# Shaping a nanobody against ribosome-binding factor A

The target is ribosome-binding factor A from Thermoprotei, or possibly one domain of it. Its site combines a helical face, a neighbouring strand and nearby loops. The binder is a nanobody, numbered sequentially along its chain rather than by an antibody convention.

Target sequence: MEKGILLNKLTRAEEALRKVVVPGYNIDVISSGIVSKLRISNDGRKLAVYLNFSSKEPACLFRRFISDTVWSTIAENIRDTLVNISLFDEVLVLDDSSESLLIQLE

Starting nanobody: QVQLVESGGGLVQPGRSLRLSCAASGYDIALYIMAWYRQAPGKQRELVASIFVSGTTNYADSVKGRFTISRDNGKNTVYLQMNSLKPEDTAVYYCNVRGSDYWGQGTQVTVSS

In silico complex, binder last:
């Protein structure tokens, strides 16, 4: 399996994510640098999306102006977008630094 | 074993170009967001450029229009083309998988007249 299938799924995920904008700004979550890491399971059924929510890196000052409420909306929009393309059984959105889930299960 | 080996650095005059290479072994870079970072003496390491699985790229403002990240998945290698070099670009350059805590030796770039 699979390298070609995993590559296709990751490419399509990134294409979908380029349509997810940061609320209040005219920039998408890929171009803004908010999405820092993508990990796909070996069977291609699970995708983890990591955001630089708690990053302290000085080169990216943009994220410091995003409120907690906006981050929650970004995480939900990312998950909803990726669920809707119907490529994955599970989509997780996590903080890159802590690896904590950014979306509460309710 | 996973390894990333940076090469291509050197001493060059302002306005000249360098091309950095990063050879990976032990894993397939095609499936990862790859990045170049740099660290000048006494400063924090900073992200310079990243390349996504789809080929989408992202650059620090200080290098936009001058640097180009690319990859050759067949050679499992990432590149950084550095044009119009300035003294401010002097640093050790590292490649890595975005989000990794492991760092190699890097490759020194020195821009000086």
């Amino acid at each position: 399996m699979e390298k070609g299938i995993l590559l296709n799924k990751l490419t399509r995920a990134e294409e979908a994510l380029r349509k997810v904008v940061v609320p209040g700004y005219n920039i998408d979550v890929i171009s803004s640098g908010i999405v820092s890491k993508l990990r796909i399971s070996n069977d291609g059924r699970k995708l983890a999306v990591y955001l630089n929510f708690s990053s302290k890196e000085p080169a990216c000052l943009f994220r410091r102006f995003i409120s907690d409420t906006v981050w929650s909306t970004i995480a939900e929009n990312i998950r909803d977008t990726l669920v809707n393309i119907s490529l994955f059984d599970e989509v997780l959105v996590l903080d890159d630094s802590s690896e904590s889930l950014l979306i509460q299960l309710e | 074993q996973v390894q990333l080996v940076e090469s291509g650095g050197g001493l060059v005059q302002p306005g000249r170009s360098l091309r950095l290479s990063c050879a990976a072994s032990g894993y397939d870079i095609a499936l990862y967001i790859m990045a170049w970072y740099r660290q000048a003496p006494g400063k924090q390491r900073e992200l310079v450029a990243s390349i996504f699985v789809s080929g989408t790229t992202n650059y620090a403002d200080s290098v936009k229009g001058r640097f180009t990240i690319s990859r050759d998945n067949g050679k499992n290698t990432v590149y950084l083309q550095m044009n119009s070099l300035k003294p401010e670009d002097t640093a050790v350059y590292y490649c890595n998988v975005r989000g990794s805590d492991y760092w190699g030796q890097g490759t020194q770039v020195t821009v000086s007249s």

All structures and binding effects here are computed, not measured. Every swap is in the binder, and each variant is compared with the reference, the best design up to that point.

## The helical face

Q: Binder Ser54 in CDR2 rests on target Thr11 and hydrogen-bonds to Glu14 and Arg18. Binder Asn58 grazes target Ile30, Ser31 and Gly33. Do Ser54Ala and Asn58Tyr together improve binding?

A: Yes, predicted binding goes up, and this becomes the reference. Ala54 keeps its backbone bond to target Glu14, and binder Gly55 and Thr56 now bond to that glutamate too. Tyr58 lies against target Ser32, Gly33 and Ala59. CDR2 may sit more snugly, but neither swap can take sole credit.

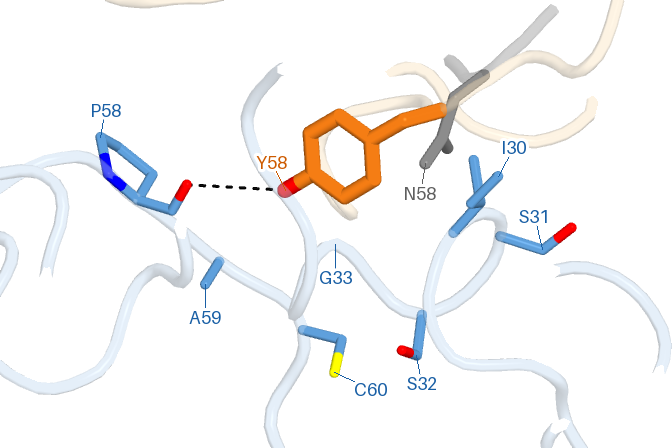
Asn58Tyr near target Ser32, Gly33, Pro58 and Ala59, with the old side chain gray, the new one orange and target residues blue. Here and below, any dashes link polar atoms that lie close in one sampled model; some don't hold up in repeat predictions, and the text doesn't count them.

Q: Binder Ala54 nestles against target Thr11 and Glu14. Is Ala54Lys likely to harm binding?

A: Yes, it is predicted to be very harmful, and no reliable binding arrangement emerges. Lysine could in principle pair with glutamate, but this spot probably lacks room for it.

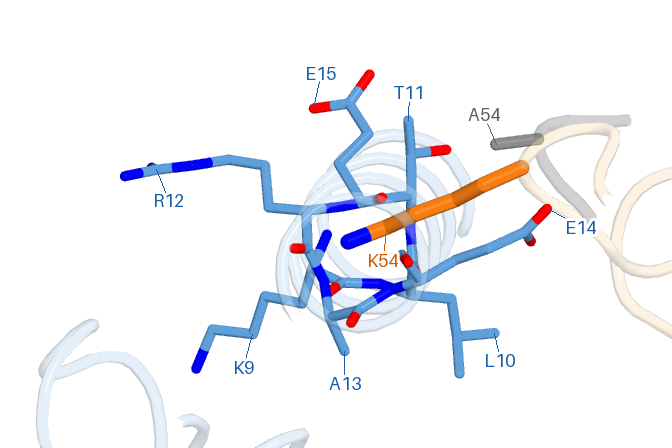
Ala54Lys laid onto the reference's pose, beside target Leu10, Thr11 and Glu14.

Q: Binder Asp28 in CDR1 only brushes target Lys3 in this reference. What does Asp28Gln do to affinity?

A: It leaves predicted affinity about the same, so Asp28 stays. Glutamine finds no lasting contact, suggesting that this charge contributes little here.

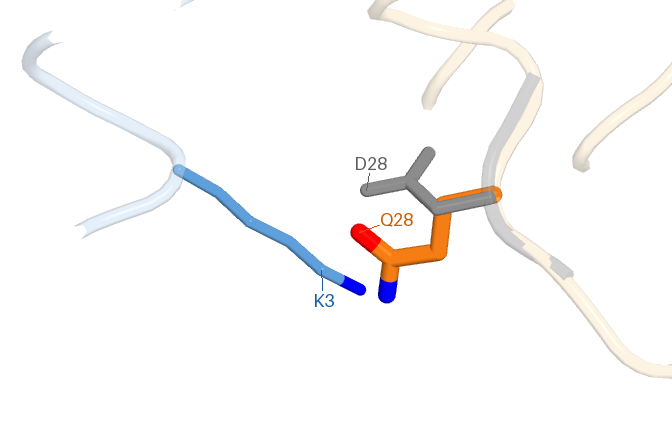
Asp28Gln beside target Lys3.

Q: Next to Ala54, binder Thr56 hydrogen-bonds to target Glu14 and Arg18 and leans on Ile30. How do Ala54Asn and Thr56Leu look for binding?

A: Very poor: predicted binding deteriorates sharply, with no dependable pose. Asparagine may crowd the helix, and leucine has no hydroxyl for the charged pair; either could be responsible.

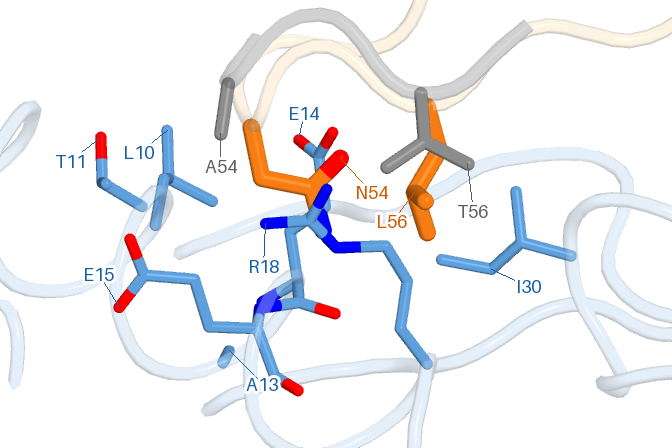
Ala54Asn and Thr56Leu laid onto the reference's pose, near target Thr11, Glu14, Arg18 and Ile30.

## The strand and adjoining loops

Q: Binder Arg98 in CDR3 forms a salt bridge with target Glu57. Is the Arg98Lys variant a stronger binder than the reference?

A: Yes, it is predicted to be stronger and becomes the reference. Lys98 hydrogen-bonds to target Ser36 and makes a backbone bond with Arg39. Its slimmer tip may let the loop settle against the strand while staying positive.

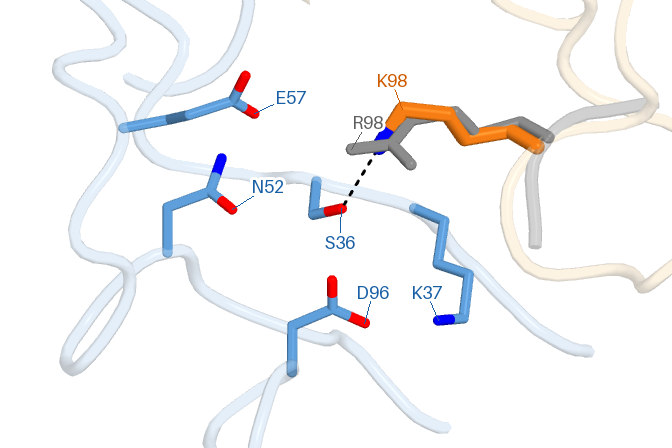
Arg98Lys among target Ser36, Lys37 and Glu57.

Q: With binder Lys98 bonded to target Ser36 and Arg39, does Lys98Tyr improve binding?

A: No, it is predicted to bind far worse. Tyrosine merely rests on target Ser36, and both bonds vanish. A bulky, neutral ring seems a poor substitute for a flexible amine.

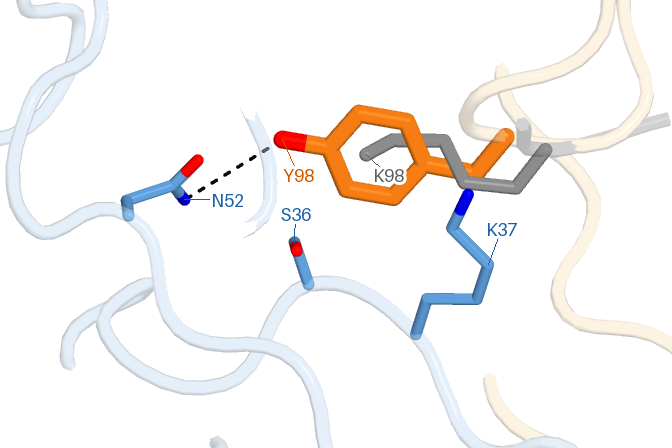
Lys98Tyr near target Ser36, Lys37 and Asn52.

Q: Binder Ile33 in CDR1 touches target Lys37, while binder Tyr58 covers target Ser32, Gly33 and Ala59. Are Ile33Thr and Tyr58Asn likely to harm binding?

A: No, they are predicted to help, and both enter the reference. Thr33 still touches target Lys37, and the restored Asn58 hydrogen-bonds to the backbone of target Ile30. Binder Tyr32 meets target Arg39, and framework Leu47 meets target Glu57 and Pro58. Smaller side chains may allow a closer approach, though their separate effects are unknown. Tyrosine at 58 is evidently dispensable.

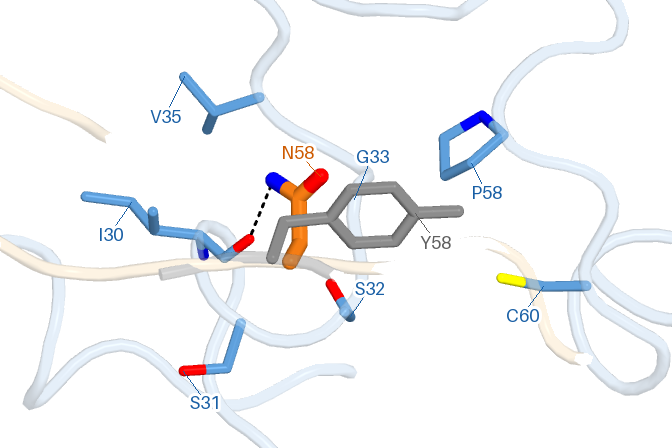
Tyr58Asn near target Ile30, Ser31, Gly33 and Pro58.

## Across the helix and strand

Q: Binder Leu31 in CDR1 lies on target Lys3, Leu6, Leu7 and Leu10. Binder Ser100 in CDR3 skims target Arg39. What do Leu31Ala and Ser100Phe do to affinity?

A: They lower predicted affinity and are dropped. Ala31 scarcely reaches the target leucines, and Phe100 adds no real contact. Uncovering that hydrophobic patch is a plausible cost, although the swaps are not tested apart.

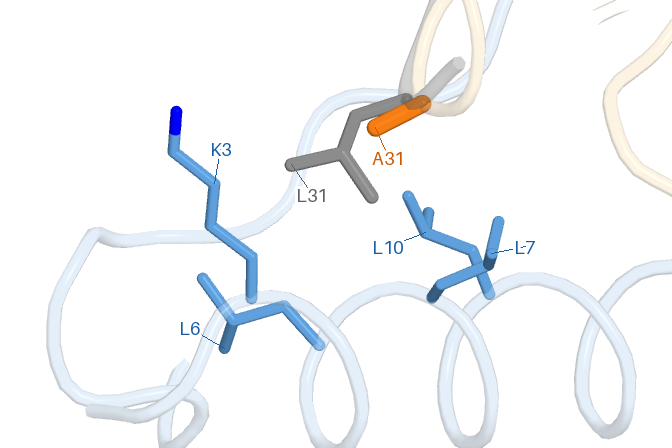
Leu31Ala facing target Lys3, Leu6, Leu7 and Leu10.

Q: Binder Thr56 bonds to target Glu14 and Arg18. Binder Lys98 now bridges to target Glu57 as well as holding the strand. How do Thr56Tyr and Lys98Phe look?

A: Very poor, with a large predicted loss. Tyr56 touches the same residues without hydrogen bonds. Phe98 reaches target Tyr50 and Asp96 but gives up Ser36 and Glu57, and binder Tyr37 and Leu47 also lose Glu57. Extra packing apparently cannot replace these polar links.

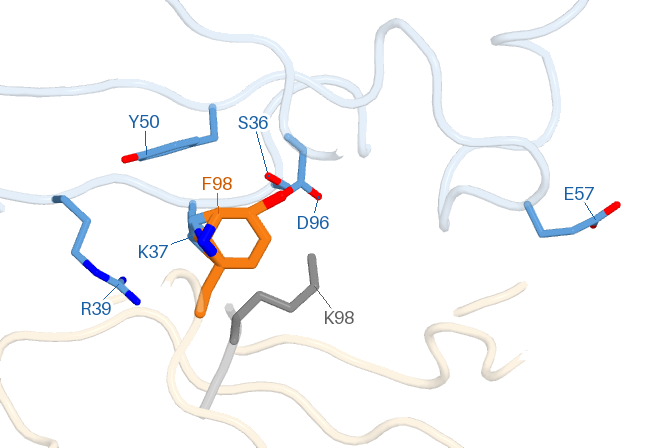
Lys98Phe among target Lys37, Arg39, Tyr50, Glu57 and Asp96.

Q: Binder Leu31 covers the target's leucine patch, and Lys98 links target Ser36 and Glu57. Is a variant with Leu31Phe and Lys98Arg stronger than the reference?

A: No, it is predicted to be weaker. Phe31 misses target Leu10, and Arg98 keeps the salt bridge but lacks the Ser36 hydrogen bond. As in the earlier arginine comparison, charge alone seems insufficient, though the phenylalanine may share the blame.

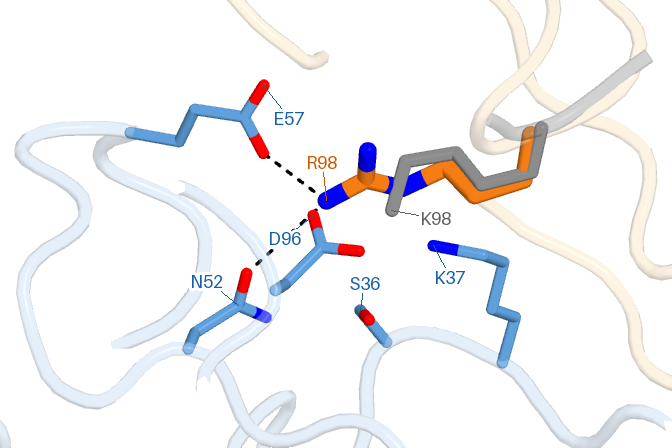
Lys98Arg near target Ser36, Lys37 and Glu57.

Q: Binder Gly99 in CDR3 makes only glancing contact with target Lys37 and Arg39. Does Gly99Pro improve binding?

A: No, predicted binding is worse. Proline presses against both residues, but binder Tyr32, Leu47 and Asp61 lose contacts with target Arg39, Pro58 and Ala59, respectively. A stiffer loop may shift the whole binder.

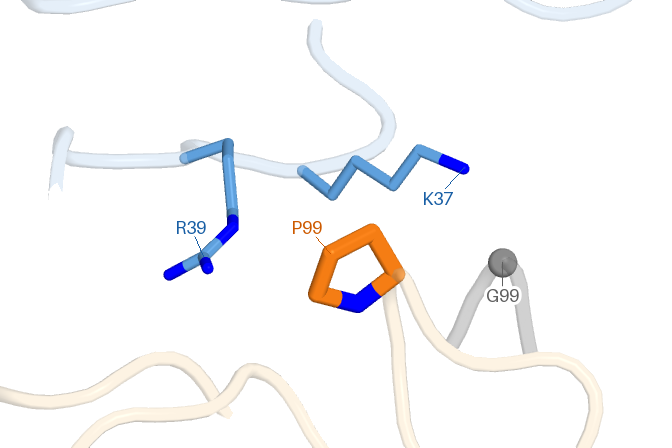
Gly99Pro beside target Lys37 and Arg39.

Q: Binder Phe52 in CDR2 spans target Glu14, Ile30 and Val35 through Leu38, while Gly99 sits near target Lys37 and Arg39. Are Phe52Ile and Gly99Asp likely to be harmful?

A: Yes, the predicted damage is large, and no convincing pose remains. Isoleucine may underfill the ring's space, or aspartate may distort CDR3 despite the positive charges nearby.

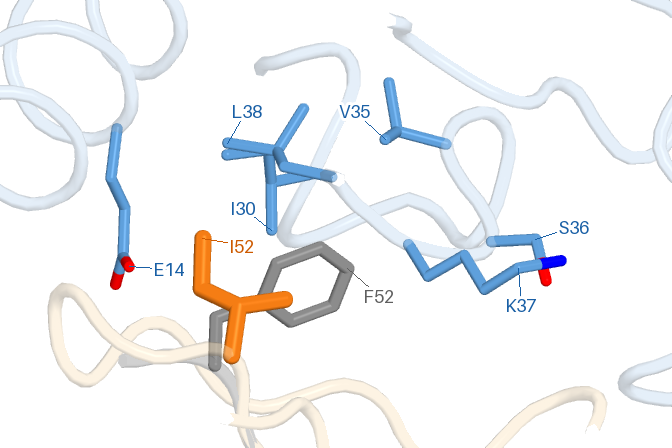
Phe52Ile laid onto the reference's pose, among target Glu14, Ile30 and Val35 through Leu38.

Q: Binder Thr56 touches target Glu14, Arg18 and Ile30, and Lys98 holds target Ser36 and Glu57. What do Thr56Ser and Lys98Phe do to affinity?

A: They lower predicted affinity greatly. Ser56 keeps the hydrogen bonds but loses threonine's packing, and Phe98 again lacks the Ser36 bond and salt bridge. Given the result with tyrosine alone, the ring at 98 is the likelier cause.

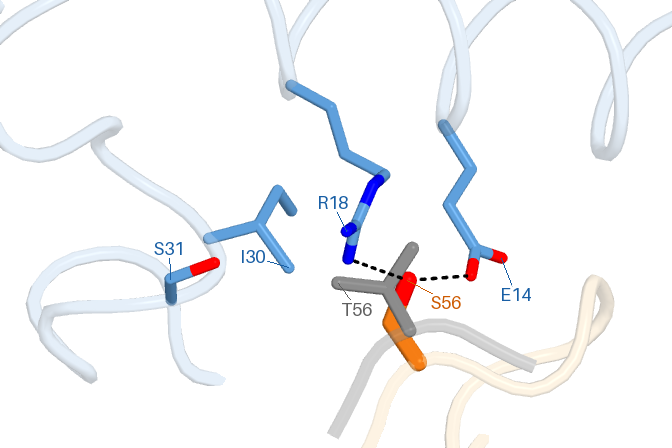
Thr56Ser near target Glu14, Arg18 and Ile30.

Q: Binder Gly55 bonds to target Glu14 through its backbone, and binder Tyr59 hardly meets target Pro58. How do Gly55Ser and Tyr59Arg look?

A: Unremarkable: predicted binding is about unchanged, and the reference stands. Ser55 keeps the backbone bond, which needs no particular side chain, and Arg59 stays peripheral.

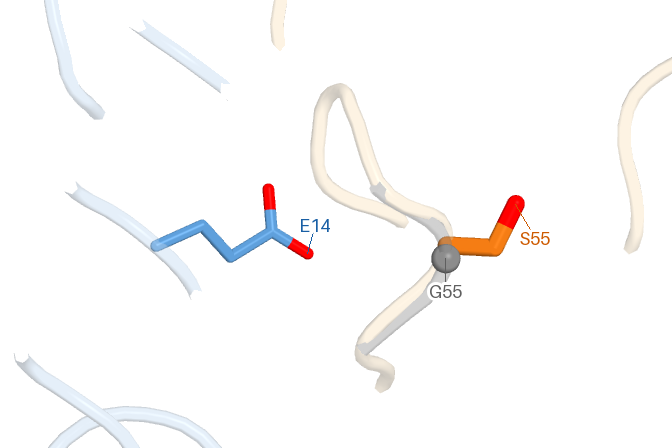
Gly55Ser beside target Glu14.

Q: Binder Leu31 sits on the target leucines, and Lys98 joins the target strand to Glu57. Is a variant with Leu31Arg and Lys98Asn stronger than the reference?

A: No, it is predicted to be far weaker, with no trustworthy pose. It puts a positive charge on a greasy patch beside target Lys3 and removes one near Glu57, both plausible penalties.

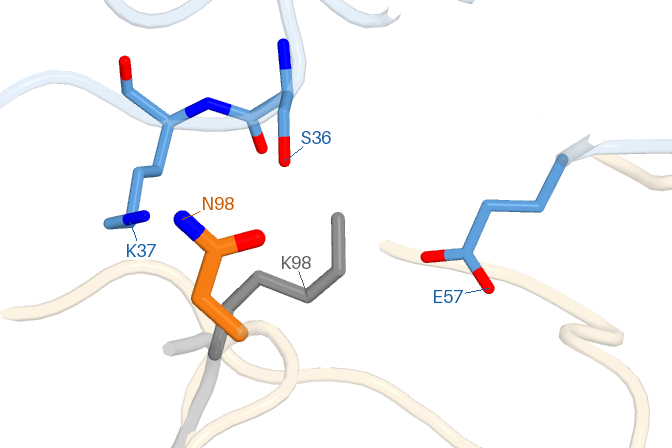
Lys98Asn laid onto the reference's pose, near target Ser36, Lys37 and Glu57.

Q: Starting again from binder Lys98 and its links to target Ser36 and Glu57, does Lys98Asn alone improve binding?

A: No, it is predicted to bind worse. Asn98 makes hydrogen bonds along the target strand but cannot form the salt bridge. This loss is milder than the previous one, suggesting that Leu31Arg adds damage of its own.

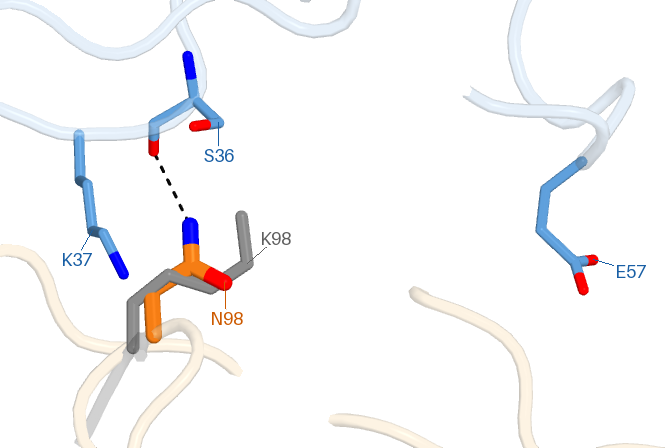
Lys98Asn near target Ser36, Lys37 and Glu57.

Q: Binder Ala30 in CDR1 lies just within reach of target Lys3 and Leu7. Is Ala30Glu likely to be harmful?

A: No, it is predicted to be about neutral, and is not kept. Glu30 forms a salt bridge with target Lys3 and touches Leu7. As with Asp28, pairing with this lysine seems worth little, perhaps because water competes for the charges.

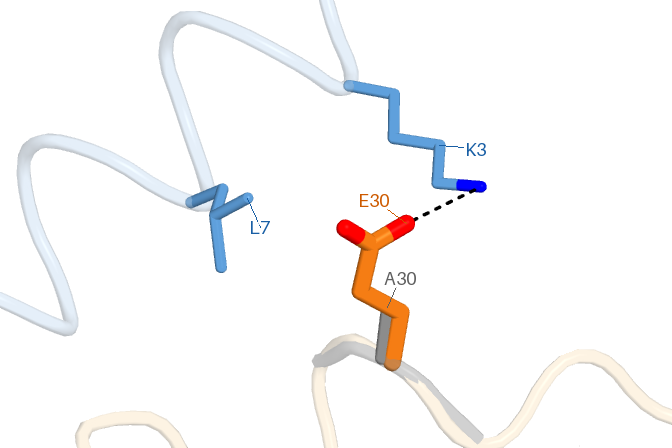
Ala30Glu beside target Lys3 and Leu7.

## The whole interface

The best design carries Ile33Thr, Ser54Ala and Arg98Lys. It is predicted to bind far better than the start, with a confidently modelled interface.

Final nanobody: QVQLVESGGGLVQPGRSLRLSCAASGYDIALYTMAWYRQAPGKQRELVASIFVAGTTNYADSVKGRFTISRDNGKNTVYLQMNSLKPEDTAVYYCNVKGSDYWGQGTQVTVSS

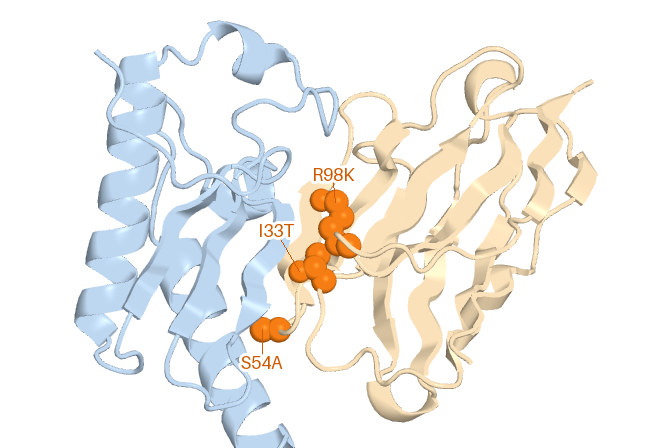
The final complex, with the target pale blue, the binder pale orange and the side chains that differ from the start as orange spheres.

What does this target want? The predictions favor a compact CDR2 whose backbone, from binder positions 53 to 56, bonds to target Glu14. They favor a small alanine at 54 and threonine at 56, whose hydroxyl suits target Glu14 and Arg18. They also support keeping Phe52 between helix and strand and Leu31 on the leucine patch, although the evidence at 31, 52 and 56 comes from paired swaps.

Along the strand, they favor lysine at binder position 98, reaching target Ser36 and Glu57, with flexible Gly99 next to it. Small, polar Thr33 and Asn58 suit this pose, and framework Tyr37, Leu47 and Asp61 hold the target loop from Glu57 onward.

The predictions argue against a long side chain at 54, aromatic or neutral replacements at 98, proline at 99 and positive charge at 31. Extra pairing with target Lys3 brings no clear predicted gain.